The target was a type II toxin-antitoxin system RelE/ParE family toxin from Archaea.

Target sequence: MWELKETEEFEVQFHRLSGDIQERFEEQFKQVQEDPYSIGKPLGYKWFRELKNGGIRVYYLIYDEQVLVLFVGTSDKKNQQTVINIIKHNLKMFKDFIEKGEKKL

Starting antibody Fv, numbered sequentially along each chain: VH: QVQLQQSGPELEKPGASVKISCKASGYTSTNADMNWVKQSHGKSLEWIGLIDPDDGETSYNQKFRGKATLTVDKSSSTAYMDLLSLTSEDSAVYFCARLEYNDSFRDYWGSGTPVTVSS VL: DIELTQSPAIMSASPGEKVTMTCSASSSVVAVHWYQQKSGTSPKRWIYDTSSLASGVPGRFSGSGSGNSYSLTISSVEAEDDATYYCQQALEDPLTFGSGTKVEIK

Modelled complex:
């Protein structure tokens, strides 16, 4: 089973979603926890993926060595590319956080 | 197994337009974008853009904005690329490809559609 | 746009030789993917995430690198390796491919 972690930014964004949308994603998070490669659309890398419900996207990174998934952001359809670009420019920061295991991001 | 079948070779005049098709069959997963790639004779590959087959959303290489238009017909599992205002610089082989597949990160490419623009 | 420059553009090798080609990015990228294209065919992903072999790729192939410098190595080249190899980055849009390295087997 994969360990699931969240950044602070994701946590705030996700909890602002409607309860219905949160529940739909939480069912998908169970699938991610079992096998993060079996669900989610790859976004240029096998380890960077997107889940979609009701026009909302959730983004996650897969770290094989740590057997860990990090949820890093949400977006609507309008802001999708902007959020993807931000995540891609912070990949090193996310990796450093996971390898150190010390701070919540 | 996913197969991508592209329309046949095109010979066109400068200023004309052409529409290239790419029909997906086999595994028809809707989780993978359809990418389009240009290869001029003896040259490298240029990414034109992609289209999400589920909702028709596109992303374009800025170089090809106004040159290429990507569409999809979900009912026939067919993606299309229109090339407008053709010039000799548009002569190339055009590929459709699924570069990111859900489970295995496996790519699938069409066989390519040659387009020749002559005077 | 991130430019990927491959070297050499063309190389010849005899069966059993070790060959190495390079891919240099104009700015740091996270990883590159490599594609093999045989004459008259479509490209195929050959190596992904810098060093992971695609399904069915022989073990004589390897990839390495980081930042803006990457390489593909064939430890003992075979006749079937006669192809052009392209690197590709997915960090920034537009996705870009390298200039290509054509490997000719004598």

All structures and effects on binding were computed rather than measured, and could be mistaken.

The first mutant changed light-chain Val30 to Ile in CDR-L1 and light-chain Tyr48 to Asp in the framework. The valine had rested on target Trp47 and Leu91, the tyrosine on target Lys46. With both introduced, the predicted verdict for binding was improvement, and this became the template, the design on which further changes were made. Ile30 also reached target Tyr45 and Asp48 formed a salt bridge with Lys46, although CDR-H3 gave up some contacts. Either the added packing or the charge pair could have been responsible.

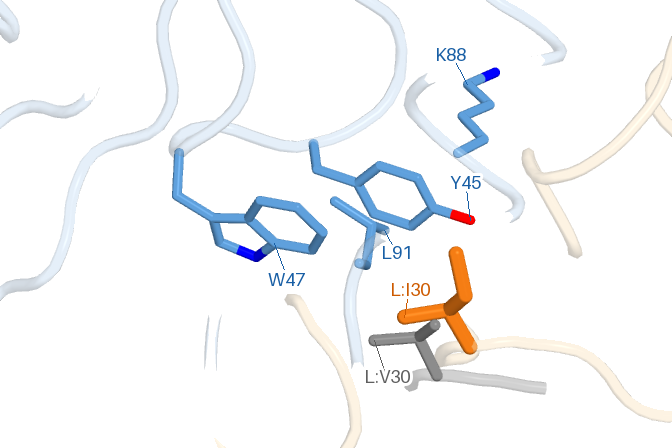
Light-chain Val30 to Ile, with the old side chain gray, the new one orange, and target Tyr45, Trp47, Lys88 and Leu91 blue. These views use one predicted model apiece and draw its polar contacts as dashes; the text goes by what most predictions agree on, which may be fewer bonds.

Next came heavy-chain Glu57 to Tyr in CDR-H2 and light-chain His33 to Val in CDR-L1. The glutamate had paired with target Arg57 and leaned on Lys77; the histidine had hydrogen-bonded to the target's Gly44 backbone. The computed consequence was preserved binding, and the template stayed. Tyr57 met target Lys77, Gln80 and Gln81, while Val33 made no lasting contact. New salt bridges from heavy-chain Asp54 and Asp55 may have offset the losses.

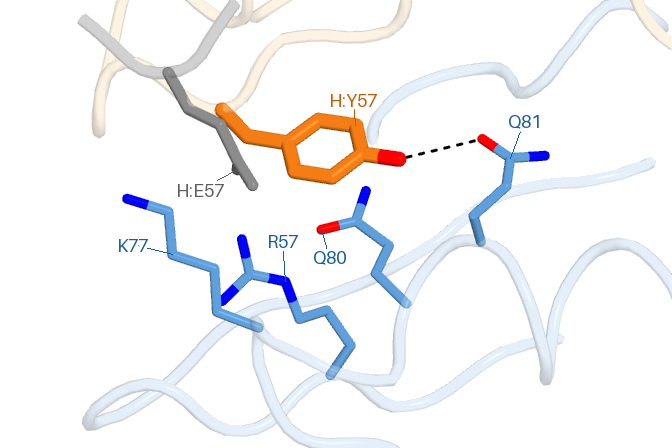
Heavy-chain Glu57 to Tyr, with target Arg57, Lys77, Gln80 and Gln81.

In CDR-L3, light-chain Ala90 to Met was paired with Glu92 to Tyr. The alanine had sat against target Gly44 and Tyr45, its backbone bonded to Lys88, while the glutamate only grazed target His89. This pair worsened predicted binding. Met90 still touched Gly44 and Tyr45, but the antibody shifted and Tyr92 found no steady partner. The longer methionine may not have fitted the original arrangement.

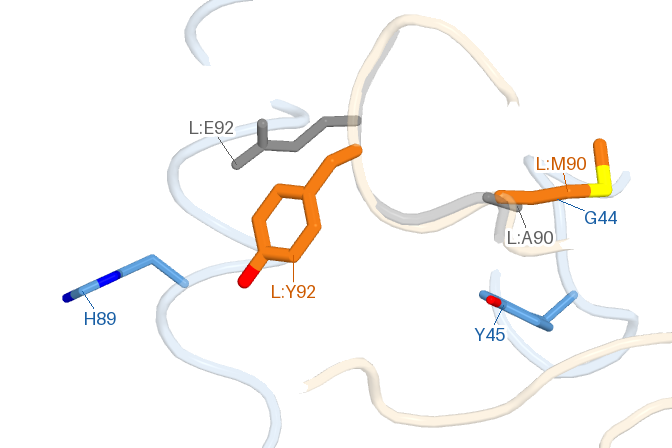
Light-chain Ala90 to Met and Glu92 to Tyr, with target Gly44, Tyr45 and His89.

Heavy-chain Asp52 to Asn, in CDR-H2, came with light-chain Asp48 to Phe. The first aspartate had bridged target Lys41 and Lys52, the second target Lys46. The complex was predicted to form far less readily. The mutant could not be placed reliably, so its contacts were unknown, but removing two acids facing lysines was a plausible cause.

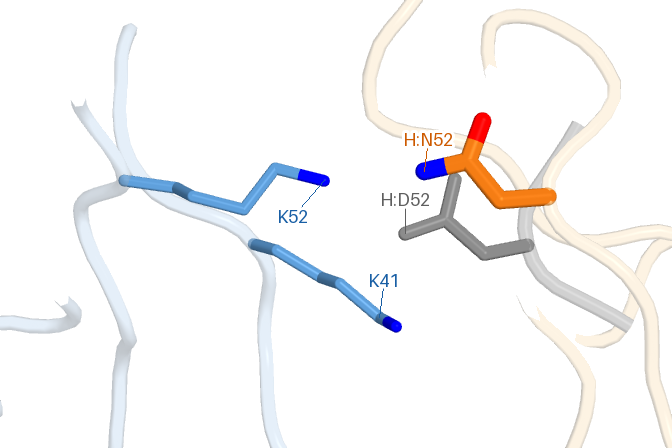
Heavy-chain Asp52 to Asn, with target Lys41 and Lys52.

Another mutant combined heavy-chain Asn102 to Ser, in CDR-H3, with light-chain Ile30 to Val. The asparagine had hydrogen-bonded to target Arg49, and the isoleucine had covered target Tyr45, Trp47 and Leu91. The modelled verdict was essentially no change, so the template was kept. Ser102 only brushed the target, and Val30 held Trp47 alone. That tolerance hinted that light-chain Asp48 had mattered more in the first mutant, though the serine clouded the comparison.

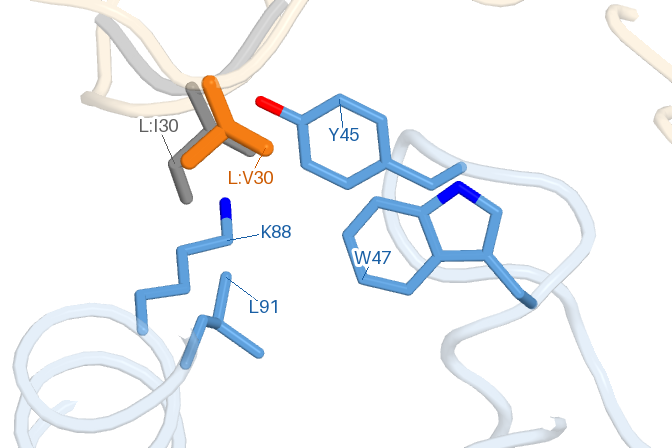
Light-chain Ile30 to Val, with target Tyr45, Trp47, Lys88 and Leu91.

Light-chain Asp49 to Tyr, in CDR-L2, was tried with light-chain Leu91 to Asp, in CDR-L3. Asp49 had lain against target Trp47 and hydrogen-bonded to it; Leu91 had touched target Lys88 and made backbone bonds to it and Tyr45. The expected consequence was much the same binding, and neither change was kept. In a shifted pose, Tyr49 lay against Tyr45 and Trp47, while Asp91 bonded to Tyr45 and Lys88. One set of contacts seemed to have been traded for a comparable one.

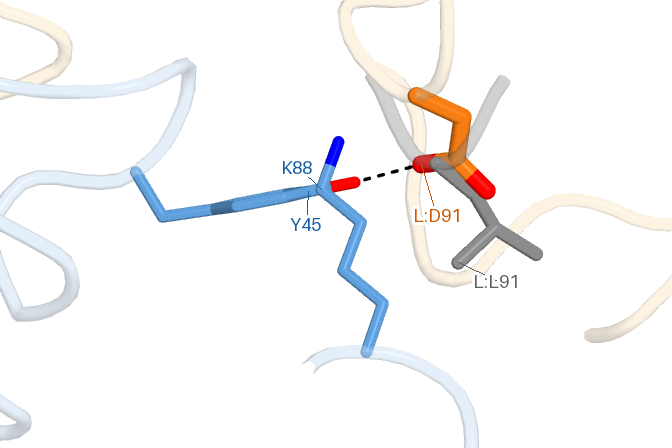
Light-chain Leu91 to Asp, with target Tyr45 and Lys88.

Light-chain Asp48 to Asn and Asp49 to Leu replaced the neighbouring acids that had held target Lys46 and Trp47, respectively. Together they greatly worsened predicted binding. No dependable pose emerged, but asparagine lacks the charge for a salt bridge and a leucine side chain cannot hydrogen-bond, so both interactions were probably compromised.

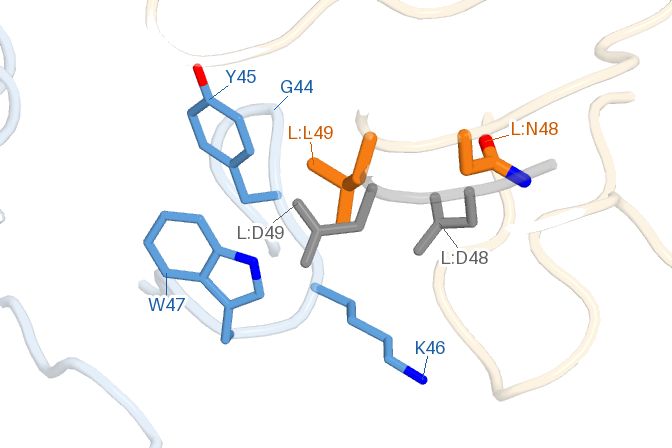
Light-chain Asp48 to Asn and Asp49 to Leu, with target Gly44, Tyr45, Lys46 and Trp47.

Light-chain Asp49 to Arg then accompanied light-chain Ala90 to Pro, replacing a partner of target Trp47 and the small residue against target Gly44 and Tyr45. This complex was expected to form much less readily, and its geometry was uncertain. Arginine may have been repelled by target Lys46, or proline may have disturbed the backbone that bonded to target Lys88.

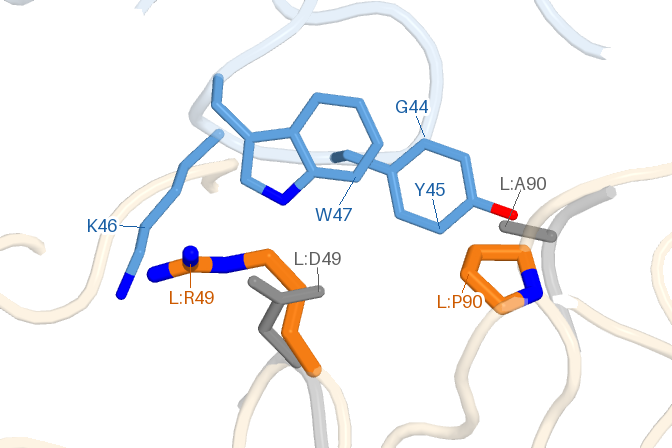
Light-chain Ala90 to Pro and Asp49 to Arg, laid onto the template's pose, with target Gly44, Tyr45, Lys46 and Trp47.

Light-chain Asp49 to Pro and Leu91 to Gly again altered the contact with target Trp47, along with those to target Tyr45 and Lys88. The predicted verdict was severe impairment. There was no trustworthy structure to inspect, although constraining one loop with proline while loosening another with glycine could have reshaped both.

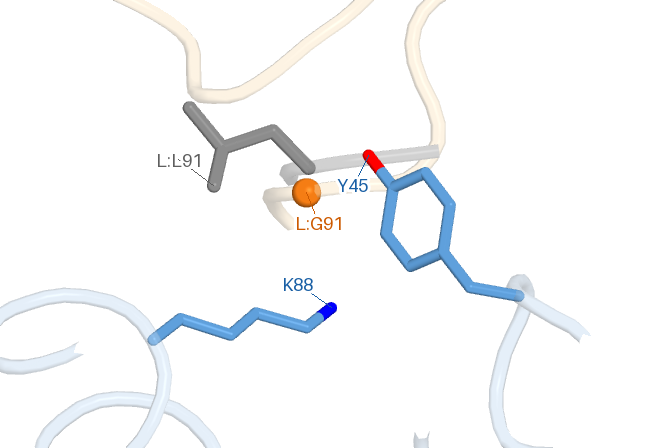
Light-chain Leu91 to Gly, with target Tyr45 and Lys88.

Heavy-chain Asp33 to Gln, in CDR-H1, was combined with light-chain Ile30 to Leu. The aspartate had formed a salt bridge with target Lys41, and the isoleucine had spanned target Tyr45, Trp47 and Leu91. The computed consequence was weakened binding. Gln33 merely skimmed target Lys41 and Pro42, and Leu30 retained only Leu91. Lost charge pairing and thinner packing may both have contributed.

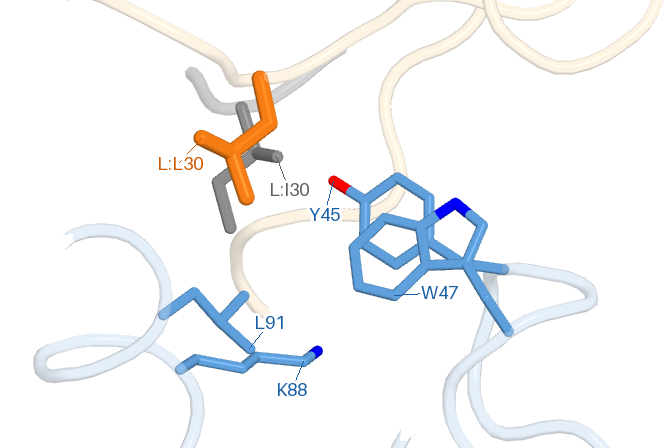
Light-chain Ile30 to Leu, with target Tyr45, Trp47, Lys88 and Leu91.

Heavy-chain Asp33 to Glu and Asp55 to Gln changed acids paired with target Lys41 and Lys52, respectively. These sharply worsened modelled binding. Glu33 kept its bridge, but Gln55 hardly reached the target, and heavy-chain Asp52 lost its own bridge to Lys41. The acidic cluster seemed sensitive to side-chain length, total charge or both.

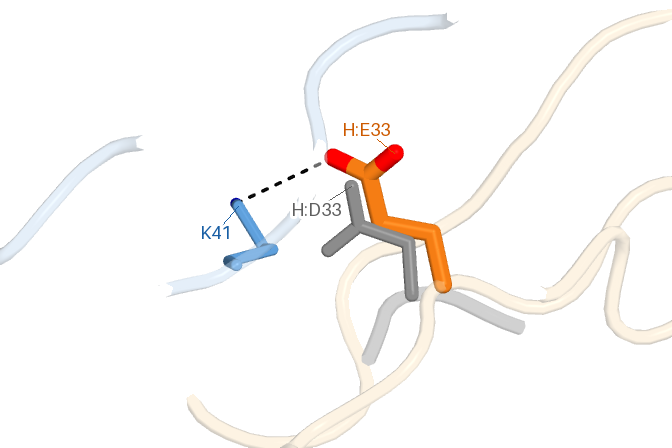
Heavy-chain Asp33 to Glu, with target Lys41.

Heavy-chain Asp52 to Tyr came with Asp103 to Ser in CDR-H3. Asp52 had engaged target Lys41 and Lys52, whereas Asp103 only grazed target Ser38. The complex was predicted to form less readily. Tyr52 hydrogen-bonded to target Lys41 and Gln80, Ser103 stayed peripheral, and heavy-chain Asp54 picked up Lys52. These contacts apparently did not make up for the original charge pairs.

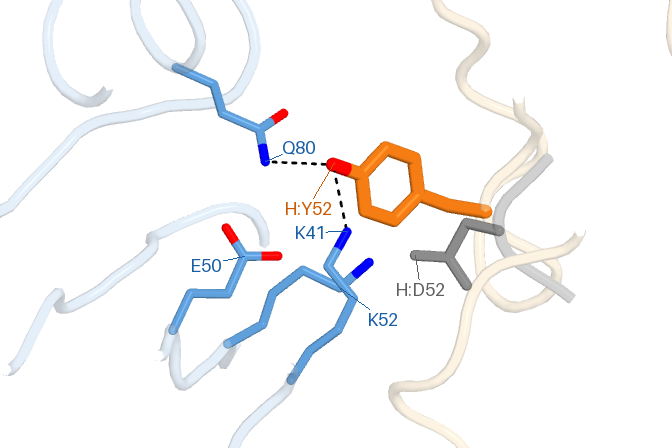
Heavy-chain Asp52 to Tyr, with target Lys41, Glu50, Lys52 and Gln80.

Heavy-chain Asp52 to Tyr recurred with light-chain Ala90 to Glu, replacing the same lysine-bridging acid and the alanine beside target Gly44 and Tyr45. The computed verdict was a large impairment, with no reliable placement of the antibody. Since the previous tyrosine mutant had suffered less, a long, charged side chain against the target's loop was a likely additional burden.

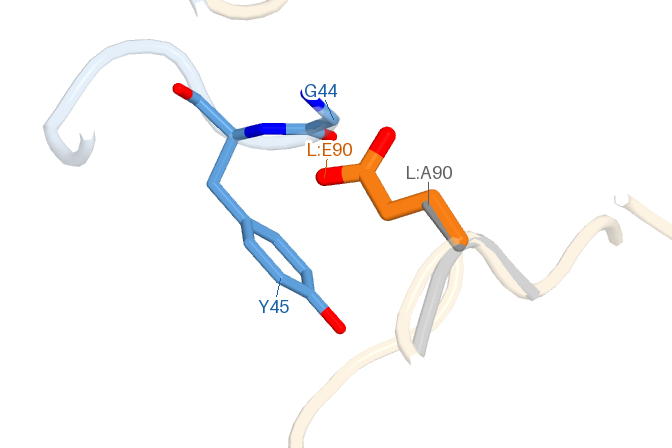
Light-chain Ala90 to Glu, laid onto the template's pose, with target Gly44 and Tyr45.

Light-chain Leu91 to Pro and Asp93 to Tyr both fell in CDR-L3. The leucine had made backbone bonds to target Tyr45 and Lys88, while the aspartate scarcely met target Gln81. The predicted consequence was strengthened binding, and this mutant became the template. The antibody repositioned, with Pro91 against target Leu43 and Ile84, and Tyr93 lying on Gln81 and making a backbone bond to it. Light-chain Ala90 lost its earlier contacts, but heavy-chain Glu57, Thr58 and Asn102 gained target Lys52, Lys77 and Lys46, respectively. The benefit may have come from the whole rearrangement as much as from either side chain.

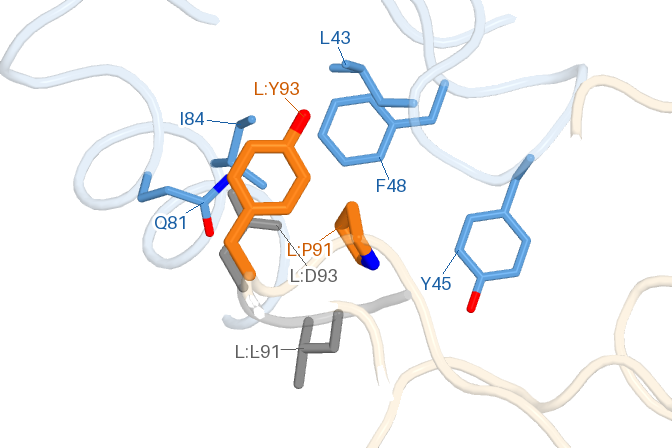
Light-chain Leu91 to Pro and Asp93 to Tyr, the old binder laid onto the mutant's pose, with target Leu43, Tyr45, Phe48, Gln81 and Ile84.

Heavy-chain Asp33 to Asn was paired with light-chain Glu92 to Gly. In this template, those acids formed salt bridges with target Lys41 and Lys88, respectively. The pair greatly worsened expected binding. Both replacements made only glancing contact, and light-chain Ser28, Ile30 and Tyr93 lost interactions too. Heavy-chain Asp54 took up Lys41, but that apparently could not compensate for two missing charges and perhaps a looser CDR-L3.

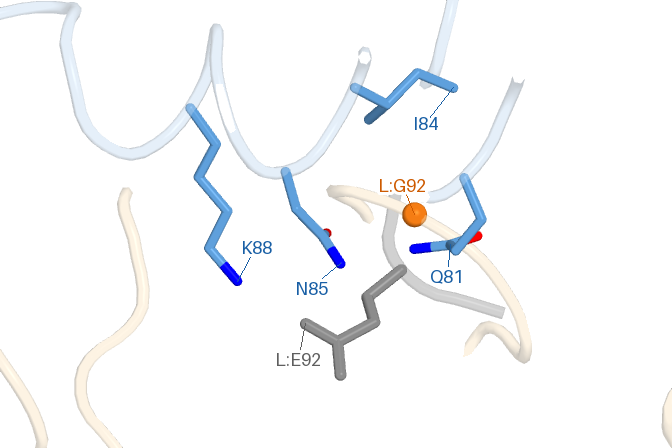
Light-chain Glu92 to Gly, with target Gln81, Ile84, Asn85 and Lys88.

Heavy-chain Asn102 to Gln and light-chain Glu92 to Arg replaced a residue resting on target Lys46 and the acid paired with target Lys88. The complex was computed to form far less readily. Gln102 made only marginal contacts, and heavy-chain Asp103 lost a salt bridge to Lys46. Arg92 touched target Asn85 but brought its positive charge close to Lys88, probably turning an attraction into a repulsion.

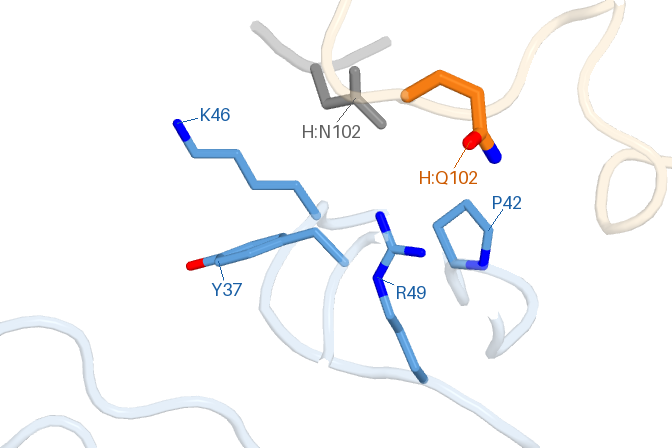
Heavy-chain Asn102 to Gln, with target Tyr37, Pro42, Lys46 and Arg49.

In CDR-L1, light-chain Ile30 to Phe came with Ala31 to Gly. The isoleucine had touched target Tyr45, Trp47, Lys88 and Leu91; the alanine had rested on Tyr45 and made a backbone bond to it. The predicted verdict was improvement, and both changes were kept. Phe30 exchanged Trp47 for target Phe48 and Ile84, and Gly31 preserved the backbone bond. Light-chain Pro91 moved from Ile84 to Phe48, while light-chain Glu92 added a hydrogen bond to target Asn85. The ring probably filled this hydrophobic patch more fully, perhaps with glycine making room.

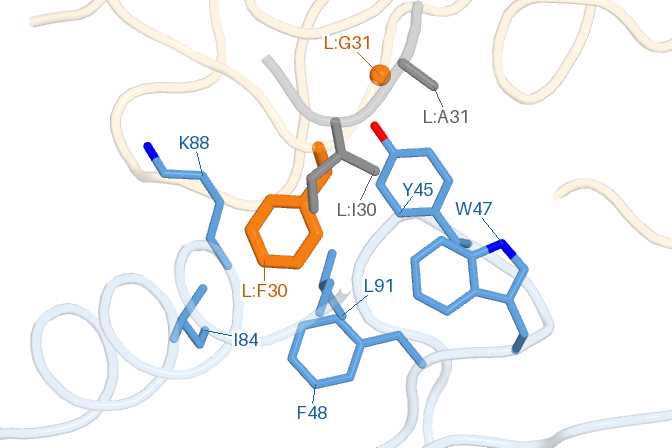
Light-chain Ile30 to Phe and Ala31 to Gly, with target Tyr45, Trp47, Phe48, Ile84, Lys88 and Leu91.

That mutant was the best overall and was predicted to bind far better than the starting antibody. Its changes all lay in the light chain: Val30 to Phe, Ala31 to Gly, Tyr48 to Asp, Leu91 to Pro and Asp93 to Tyr.

Final sequence: VH: QVQLQQSGPELEKPGASVKISCKASGYTSTNADMNWVKQSHGKSLEWIGLIDPDDGETSYNQKFRGKATLTVDKSSSTAYMDLLSLTSEDSAVYFCARLEYNDSFRDYWGSGTPVTVSS VL: DIELTQSPAIMSASPGEKVTMTCSASSSVFGVHWYQQKSGTSPKRWIDDTSSLASGVPGRFSGSGSGNSYSLTISSVEAEDDATYYCQQAPEYPLTFGSGTKVEIK

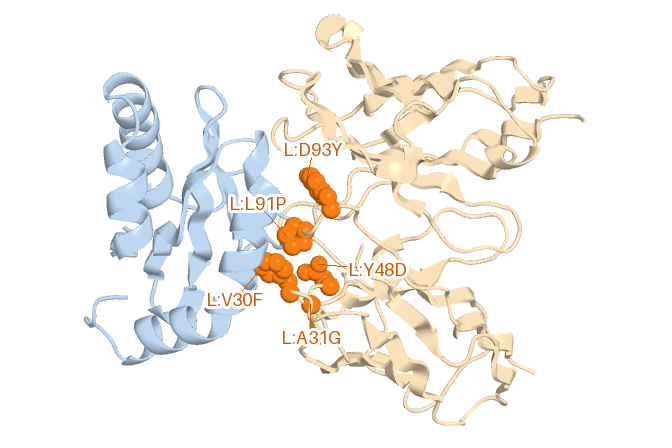
The whole final complex, with the target pale blue, the binder pale orange and side chains that differ from the start as orange spheres.

The predictions favored a binder that met this target's lysines with acids: heavy-chain Asp33, Asp52, Asp55 and Glu57 around target Lys41 and Lys52, heavy-chain Asp103 at target Lys46, and light-chain Glu92 at target Lys88. Light-chain Asp48 had paired with Lys46 earlier but was outside the final interface. They also favored hydrophobic rings, light-chain Phe30 and Pro91, on the patch formed by target Leu43, Tyr45, Phe48, Ile84 and Leu91, with light-chain Tyr93 against target Gln81. Small residues at light-chain 31 and 90 suited the close approach to target Tyr45, and light-chain Asp49 supplied a hydrogen bond to target Trp47, although tyrosine there was tolerated in one pairing.

They disfavored mutants that neutralized heavy-chain 33, 52 or 55, removed or reversed the charge at light-chain 92, enlarged light-chain 90, or put leucine, arginine or proline at light-chain 49. Because every mutant carried two changes, each of these single-position preferences remained an inference.